# Mutating a nanobody against a DUF3024 protein

The target was a DUF3024 domain-containing protein from a Gammaproteobacteria bacterium: MSVSLLALQRARKQLDVFCAQRNRPGSELFCRVEDSSLVLQYNGQSLVRLEPDGTQWRIFWRREDRSWAPWPHLPVCDDIQRVIDELEQAPLHVHWSR

The starting nanobody was: EVQLQASGGGLVQAGGSLRLSCAASGSNLRIIYSAWYRQSPGKERELVAKSNSRSTSYADSVKGRFTISNDAAKNTVDLQMNSLKPEDTAVYYCNAFIFRSSGKTGAFYQVWGQGTQVTVSS

The two are predicted to dock like this:
Amino acid sequence: MSVSLLALQRARKQLDVFCAQRNRPGSELFCRVEDSSLVLQYNGQSLVRLEPDGTQWRIFWRREDRSWAPWPHLPVCDDIQRVIDELEQAPLHVHWSR
Amino acid sequence: EVQLQASGGGLVQAGGSLRLSCAASGSNLRIIYSAWYRQSPGKERELVAKSNSRSTSYADSVKGRFTISNDAAKNTVDLQMNSLKPEDTAVYYCNAFIFRSSGKTGAFYQVWGQGTQVTVSS
Repeated sequence: MSVSLLALQRARKQLDVFCAQRNRPGSELFCRVEDSSLVLQYNGQSLVRLEPDGTQWRIFWRREDRSWAPWPHLPVCDDIQRVIDELEQAPLHVHWSR
Repeated sequence: EVQLQASGGGLVQAGGSLRLSCAASGSNLRIIYSAWYRQSPGKERELVAKSNSRSTSYADSVKGRFTISNDAAKNTVDLQMNSLKPEDTAVYYCNAFIFRSSGKTGAFYQVWGQGTQVTVSS
């Protein structure tokens, strides 16, 4: 079952808000729509992909060889907020001191 | 280039305790998920415990006896094993899902540690 246009647009808006709240110089987050999927980019690099599957989303991360692998321990979900919660654990929006 | 180093295994009598530790090497990284697996001779590797910042879960066979925890400051993941049984004898492996950044680049990694032997005697 395909995702409705409204469901896709709603999910994209949630990710757009997440990205906008966390953008900083050197840590630019952007959500793109590609073939009914959502792709999260970090400084122009595609790192996370969400593919629609009925009322659910399949969640992928980008390997070094540029292939997509299922997100560990959360490969499928029905609520975009769960994806956002996972992304909060990856400090895409903060500078790391060393 | 991210590596996980597991430690803390050994020989212990039934009813005893051990604490396993798994340390991520490298700079500017954050562990997003961690897990411990074990493998006994002749058996498939099984999930023992997994954790992220919001939840933990355990295999039924270790519930109430094992506790997974992490220390974000040290980038370590620990497995506290109490009330050990001979059936817990296995090689234990840690696994982590990590985000690392360097300058403007960032990447996710899924990395395995080397196994550490746990032997529980009767």

The site joined strand residues Leu47, Val48 and Trp61 to a loop carrying Trp71, Pro72 and His73 and a mostly helical stretch from Asp85 to Pro91. Every structure and outcome here was computed, and none was measured.

Each mutant was compared with the template, the best design up to that point. Mutated positions belong to the binder, and the residues they touch belong to the target. Numbering runs sequentially along each chain and follows no antibody scheme.

## CDR1 and the surface from Trp71 to Ala90

The first mutant changed isoleucine 32 to alanine and phenylalanine 97 to leucine. Ile32 had rested on Gln89 and Ala90, and Phe97 on Trp61, Trp71 and Pro72. Predicted affinity was far lower. Leu97 kept the same partners, but Ala32 moved to Trp71, the pose shifted, and the binder's Ser53 lost its hydrogen bonds to Gln89. Either smaller side chain may have left space unfilled.

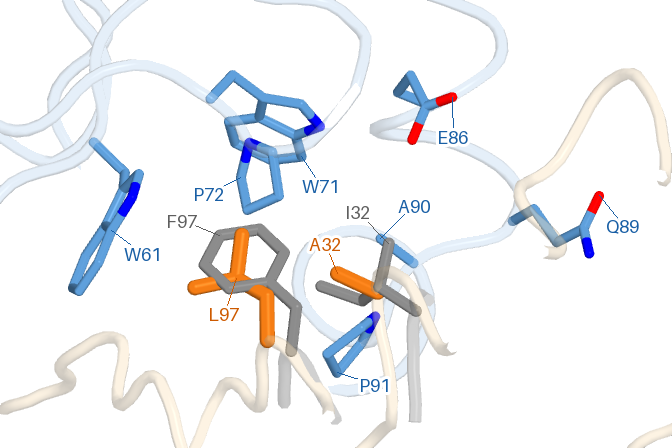
Isoleucine 32 to alanine and phenylalanine 97 to leucine near target Trp61, Trp71 and Gln89, with old side chains gray, new ones orange and the target blue. Here and below, any dashes link polar atoms that lie close in one sampled model; some don't hold up in repeat predictions, and the text doesn't count them.

Next came tyrosine 33 to tryptophan, replacing a ring that lay against Pro72 and His73. This mutant was predicted to bind better and became the template. Trp33 stayed on His73 and reached Glu86, packing against it and forming a hydrogen bond. The indole probably suited this spot by combining a broad face with an NH donor for the carboxylate.

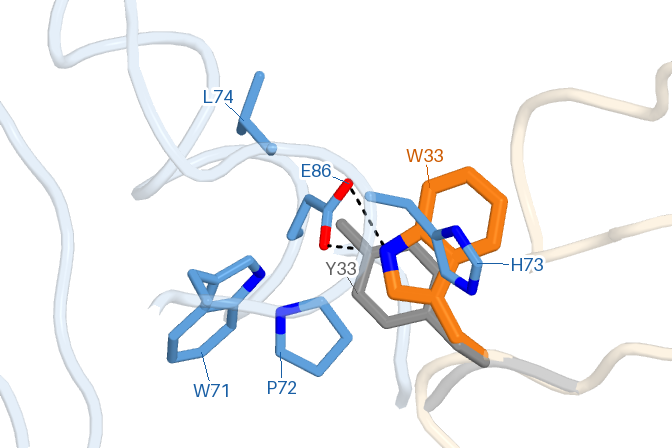
Tyrosine 33 to tryptophan beside target Pro72, His73 and Glu86.

Isoleucine 32 to leucine altered a residue that now only grazed Glu86 and Ala90. Predicted affinity was essentially unchanged, and Ile32 stayed. Leucine settled against Gln89 and Ala90, suggesting that either branching pattern fitted.

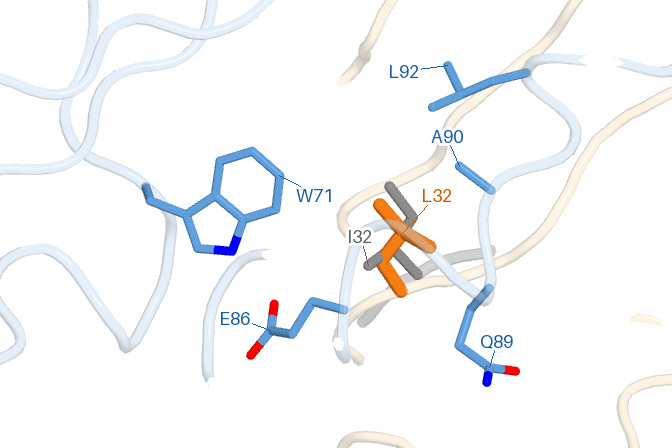
Isoleucine 32 to leucine near target Glu86, Gln89 and Ala90.

## CDR3 and the strands around Trp61

One mutant combined arginine 30 to lysine, serine 102 to arginine and phenylalanine 108 to leucine. Arg30 had touched Pro91, Ser102 had no lasting partner, and Phe108 had covered Leu47, Val48, Trp61 and Trp71. It was predicted to bind much worse. Lys30 moved to His95, Arg102 found no partner, and Leu108 lost Val48 and Trp71. Poorer coverage of that hydrophobic patch was a plausible cause, although the mutations were not separated.

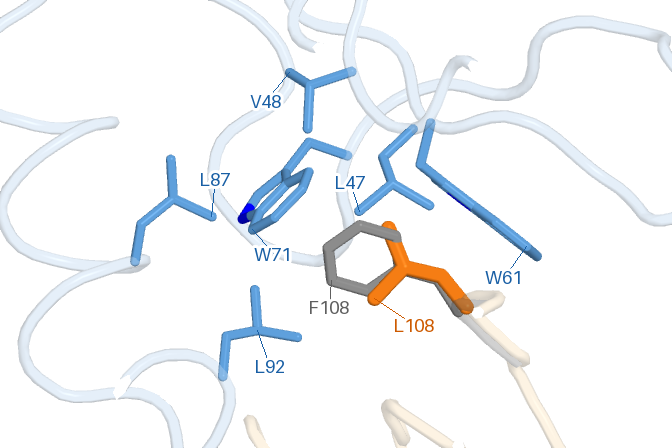
Phenylalanine 108 to leucine among target Leu47, Val48, Trp61 and Trp71.

Lysine 50 to asparagine was paired with tyrosine 109 to arginine. Lys50 had leaned on His73, and Tyr109 on Glu64. Predicted affinity fell. Arg109 formed a salt bridge with Glu64, but Asn50 made no stable contact, and the binder's Trp33 left Glu86 for Pro72 and a hydrogen bond to His73. The long lysine may have helped hold the indole in place.

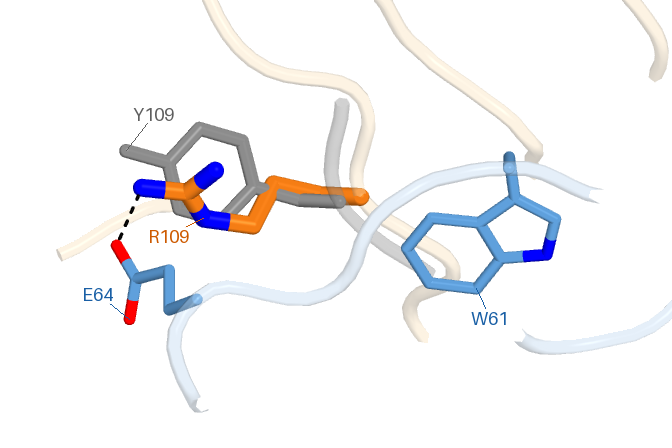
Tyrosine 109 to arginine near target Trp61 and Glu64.

Another mutant carried lysine 104 to isoleucine, tyrosine 109 to histidine and glutamine 110 to leucine. Lys104 had made a backbone hydrogen bond to Asn43, while Tyr109 touched Glu64 and Gln110 touched Trp61. It was predicted to bind about as well as the template and was set aside. Those contacts all survived, and Leu110 added Pro72. A backbone bond needs no particular side chain, which probably explained the tolerance at 104.

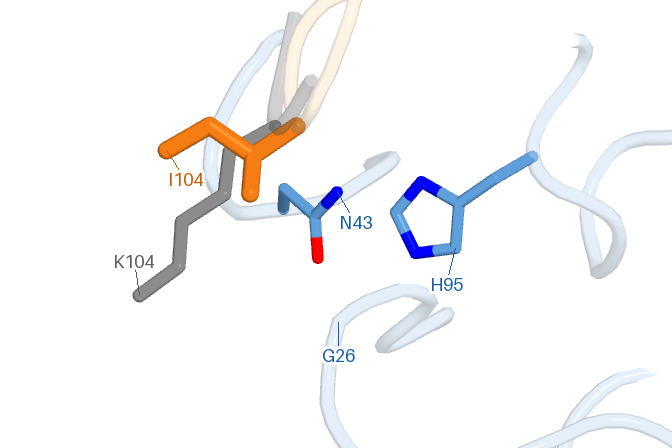
Lysine 104 to isoleucine beside target Asn43.

Serine 101 to valine came with phenylalanine 108 to tyrosine. Ser101 had touched Trp96, and Phe108 the patch from Leu47 to Trp71. Predicted affinity rose, and both mutations entered the template. Each residue kept its partners, while the binder's Arg30 regained Trp96, its Ile32 regained Gln89, and its Lys104 recovered a backbone bond to Gln45. Valine offered more nonpolar surface and tyrosine preserved the ring, but their contributions could not be told apart.

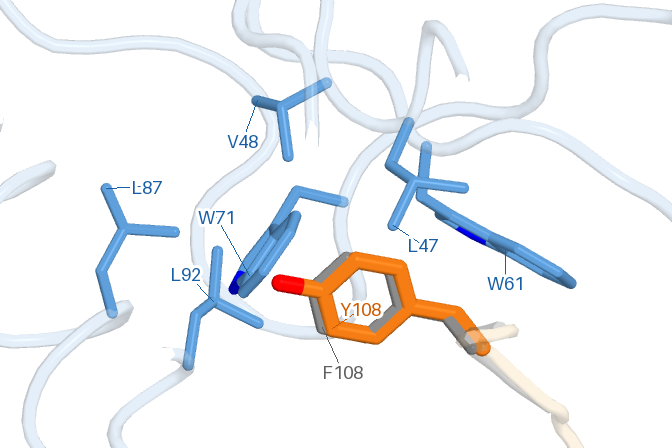
Phenylalanine 108 to tyrosine among target Leu47, Val48, Trp61 and Trp71.

Tyrosine 109 to arginine was then made alone, replacing a ring that now both touched and hydrogen-bonded to Glu64. Predicted affinity hardly moved, so Tyr109 remained. Arginine formed the salt bridge again, apparently trading one polar contact for another of similar worth. This pointed to Asn50 as the likelier liability in the earlier pair.

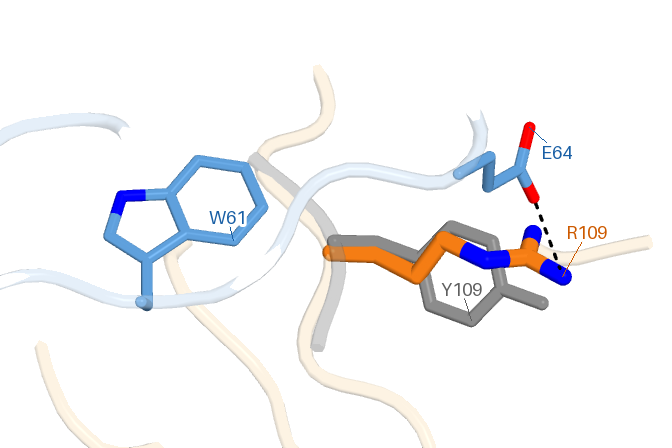
Tyrosine 109 to arginine, made alone, beside target Trp61 and Glu64.

## CDR2 and the helix at Asp85 and Glu86

Asparagine 52 to glutamine lengthened a side chain that hydrogen-bonded to Glu86 and lay against Gln89. The mutant was predicted to bind far worse. Gln52 bonded to Glu86 and the Pro72 backbone, while the binder's Trp33 lost its bonds to those same partners. One extra methylene seemed enough to make the amide compete with the indole.

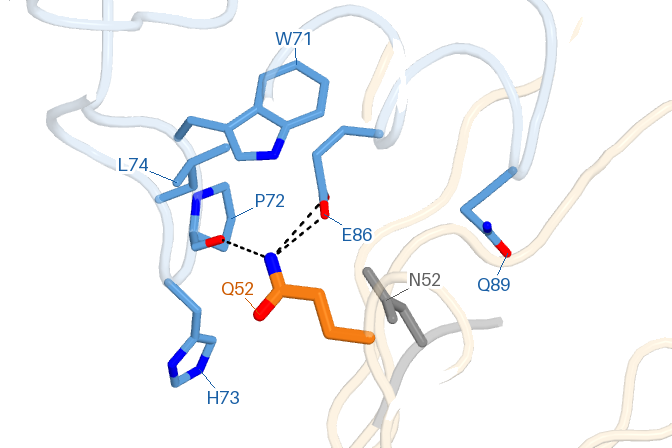
Asparagine 52 to glutamine near target Pro72, Glu86 and Gln89.

Arginine 30 to leucine, arginine 54 to serine and phenylalanine 97 to tyrosine were made together. Arg30 had contacted Ala90 and Trp96, Arg54 had formed a salt bridge with Asp85, and Phe97 had sat against Trp61, Trp71 and Pro72. Predicted affinity dropped sharply. The binder could not be placed reliably, leaving no contacts to interpret. The lost charges or the added hydroxyl could have been responsible.

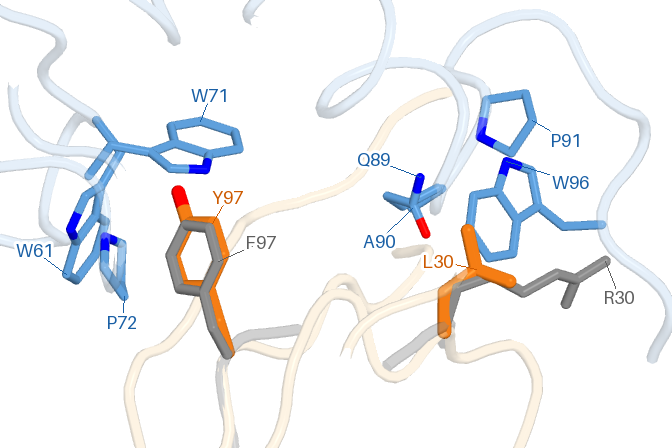
Arginine 30 to leucine and phenylalanine 97 to tyrosine, overlaid on the template's pose near target Trp61, Trp71, Ala90 and Trp96.

A related mutant combined arginine 30 to leucine, arginine 54 to asparagine and lysine 104 to serine. It replaced the same arginines, along with a lysine whose backbone bonded to Asn43 and Gln45. It was predicted to bind worse. Leu30 only brushed Gln89 and Pro91, Asn54 scarcely reached Asp85 and Gln89, and Ser104 kept just the Asn43 bond. Shorter reach and the missing salt bridge were plausible costs.

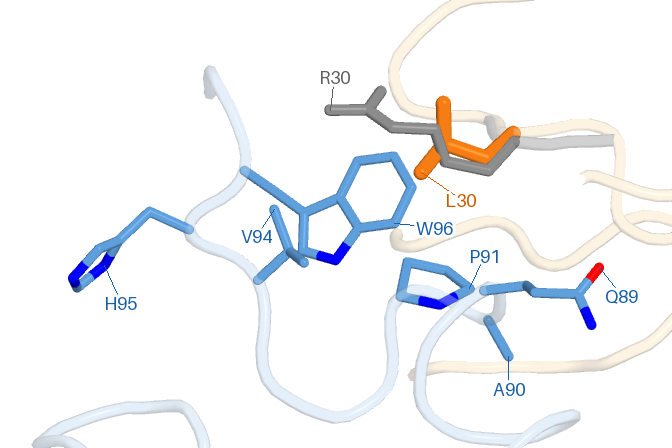
Arginine 30 to leucine near target Gln89, Pro91 and Trp96.

## Around His73, Trp61 and Glu64

Alanine 35 to asparagine was combined with tyrosine 109 to arginine and glutamine 110 to aspartate. Ala35 had hardly reached His73, Tyr109 had bonded to Glu64, and Gln110 had touched Trp61. Predicted affinity was higher, and this mutant became the template. Asn35 hydrogen-bonded to His73, Arg109 paired with Glu64, and Asp110 stayed on Trp61. Since Arg109 alone had been neutral, the new His73 bond was an appealing explanation, though Asp110 might also have contributed.

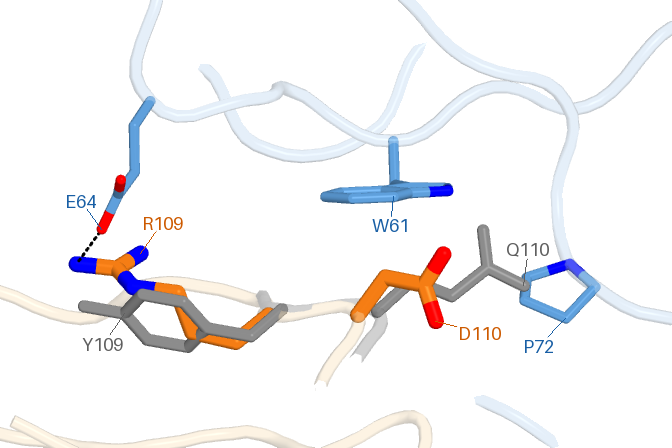
Tyrosine 109 to arginine and glutamine 110 to aspartate near target Trp61, Glu64 and Pro72.

The next mutant carried arginine 30 to leucine, tryptophan 33 to isoleucine and tyrosine 108 to isoleucine. Arg30 had touched Ala90, Trp33 had engaged Pro72, His73 and Glu86, and Tyr108 had covered the hydrophobic patch. It was predicted to bind much worse, and no trustworthy pose emerged. Removing aromatic rings from separate parts of the interface may have left too little to anchor it.

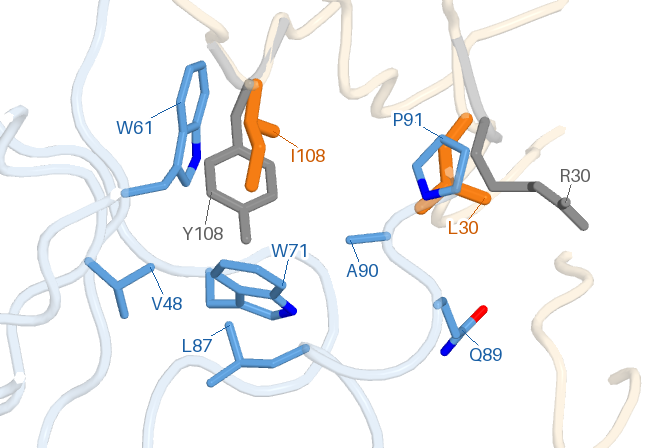
Tyrosine 108 to isoleucine and arginine 30 to leucine, overlaid on the template's pose near target Val48, Trp61, Trp71 and Ala90.

Serine 53 to threonine accompanied phenylalanine 97 to tryptophan. Ser53 had only skimmed Gln89, while Phe97 still lay on Trp61, Trp71 and Pro72. Predicted affinity was far lower. Thr53 bonded to Gln89 and Trp97 kept the old partners, but the binder's Trp33 lost its bonds to Glu86 and the Pro72 backbone. The bulkier ring may have nudged the interface out of register, though threonine could not be cleared.

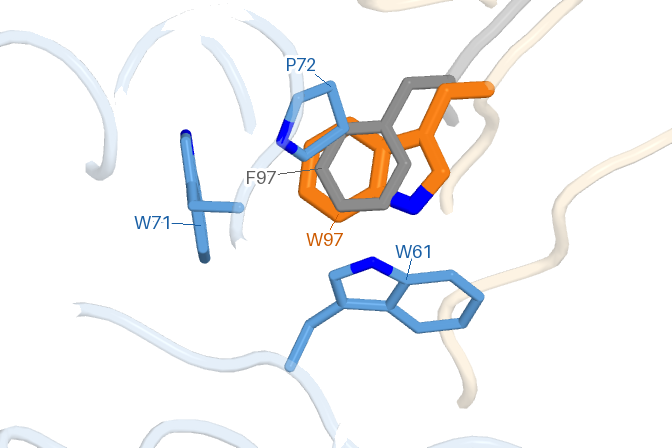
Phenylalanine 97 to tryptophan against target Trp61, Trp71 and Pro72.

Tyrosine 108 to isoleucine, this time alone, replaced the ring spanning Leu47, Val48, Trp61 and Trp71. The mutant was predicted to bind worse. Ile108 lost Val48, and the binder's Trp33 lost its bond to the Pro72 backbone. Hydrophobic character apparently could not substitute for the ring's breadth.

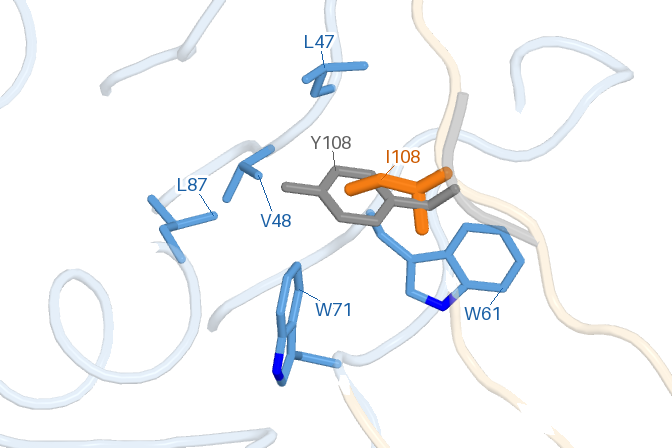
Tyrosine 108 to isoleucine among target Leu47, Val48, Trp61 and Trp71.

Arginine 109 to aspartate reversed the charge of Glu64's salt-bridge partner. Predicted affinity stayed about level, and the template kept Arg109. Asp109 left Glu64 and made only glancing contact with Trp61, while the binder's Ser53 regained a bond to Gln89. The salt bridge seemed to be worth little, perhaps because it was exposed to water.

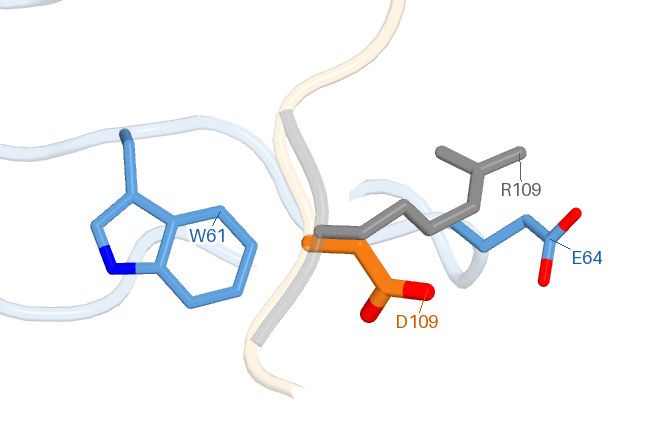
Arginine 109 to aspartate near target Trp61 and Glu64.

Tyrosine 108 to threonine put a small polar residue where the ring covered the hydrophobic patch. This mutant was predicted to bind far worse. Thr108 retained Trp61 and bonded to the Arg62 backbone, but lost Leu47, Val48 and Trp71. The hydrogen bond probably could not repay so much lost packing.

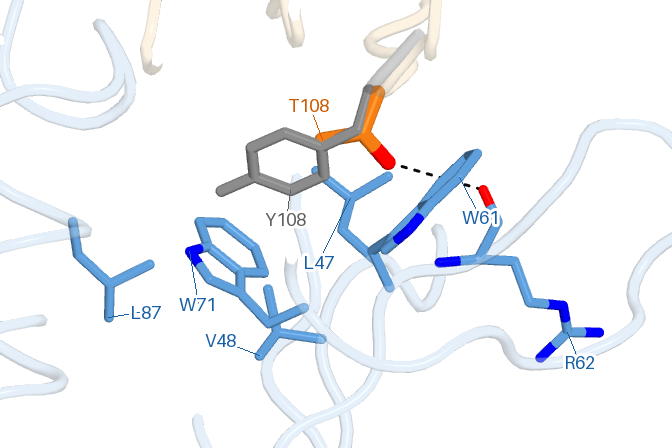
Tyrosine 108 to threonine near target Leu47, Val48, Trp61, Arg62 and Trp71.

## The whole interface

The best design carried Trp33, Asn35, Val101, Tyr108, Arg109 and Asp110. Its modelled interface was confident, and it was predicted to bind far better than the starting nanobody.

Its sequence was: EVQLQASGGGLVQAGGSLRLSCAASGSNLRIIWSNWYRQSPGKERELVAKSNSRSTSYADSVKGRFTISNDAAKNTVDLQMNSLKPEDTAVYYCNAFIFRVSGKTGAYRDVWGQGTQVTVSS

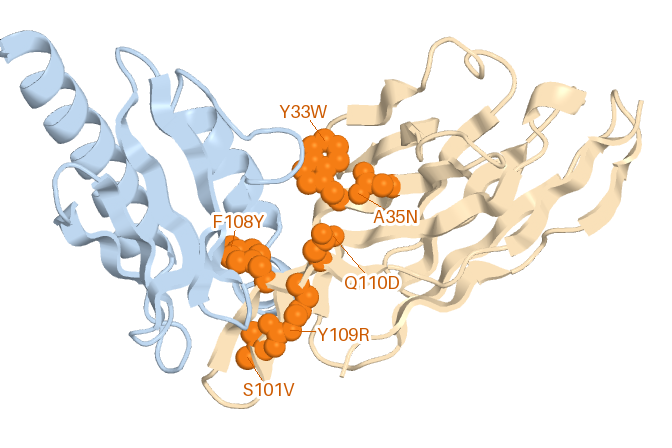
The final complex, with the target pale blue, the binder pale orange and side chains that differ from the start as orange spheres.

The predictions favored an aromatic ring at binder position 108, covering the target's Leu47, Val48, Trp61 and Trp71, and tryptophan at 33, bridging its Pro72, His73 and Glu86. Beside that indole they favored the short Asn52 and, less certainly, the long Lys50 and a hydrogen-bonding Asn35 facing His73.

They also supported keeping Phe97 against the target's tryptophans, Arg54 opposite Asp85 and Arg30 near Ala90, although these were only changed in combinations. Binder position 32 accepted isoleucine or leucine, and 104, 109 and 110 tolerated varied side chains. The changes to avoid were shrinking the ring at 108 and disturbing the bond from the binder's Trp33 to Glu86, since mutants that did either had lower predicted affinity even when they gained new hydrogen bonds.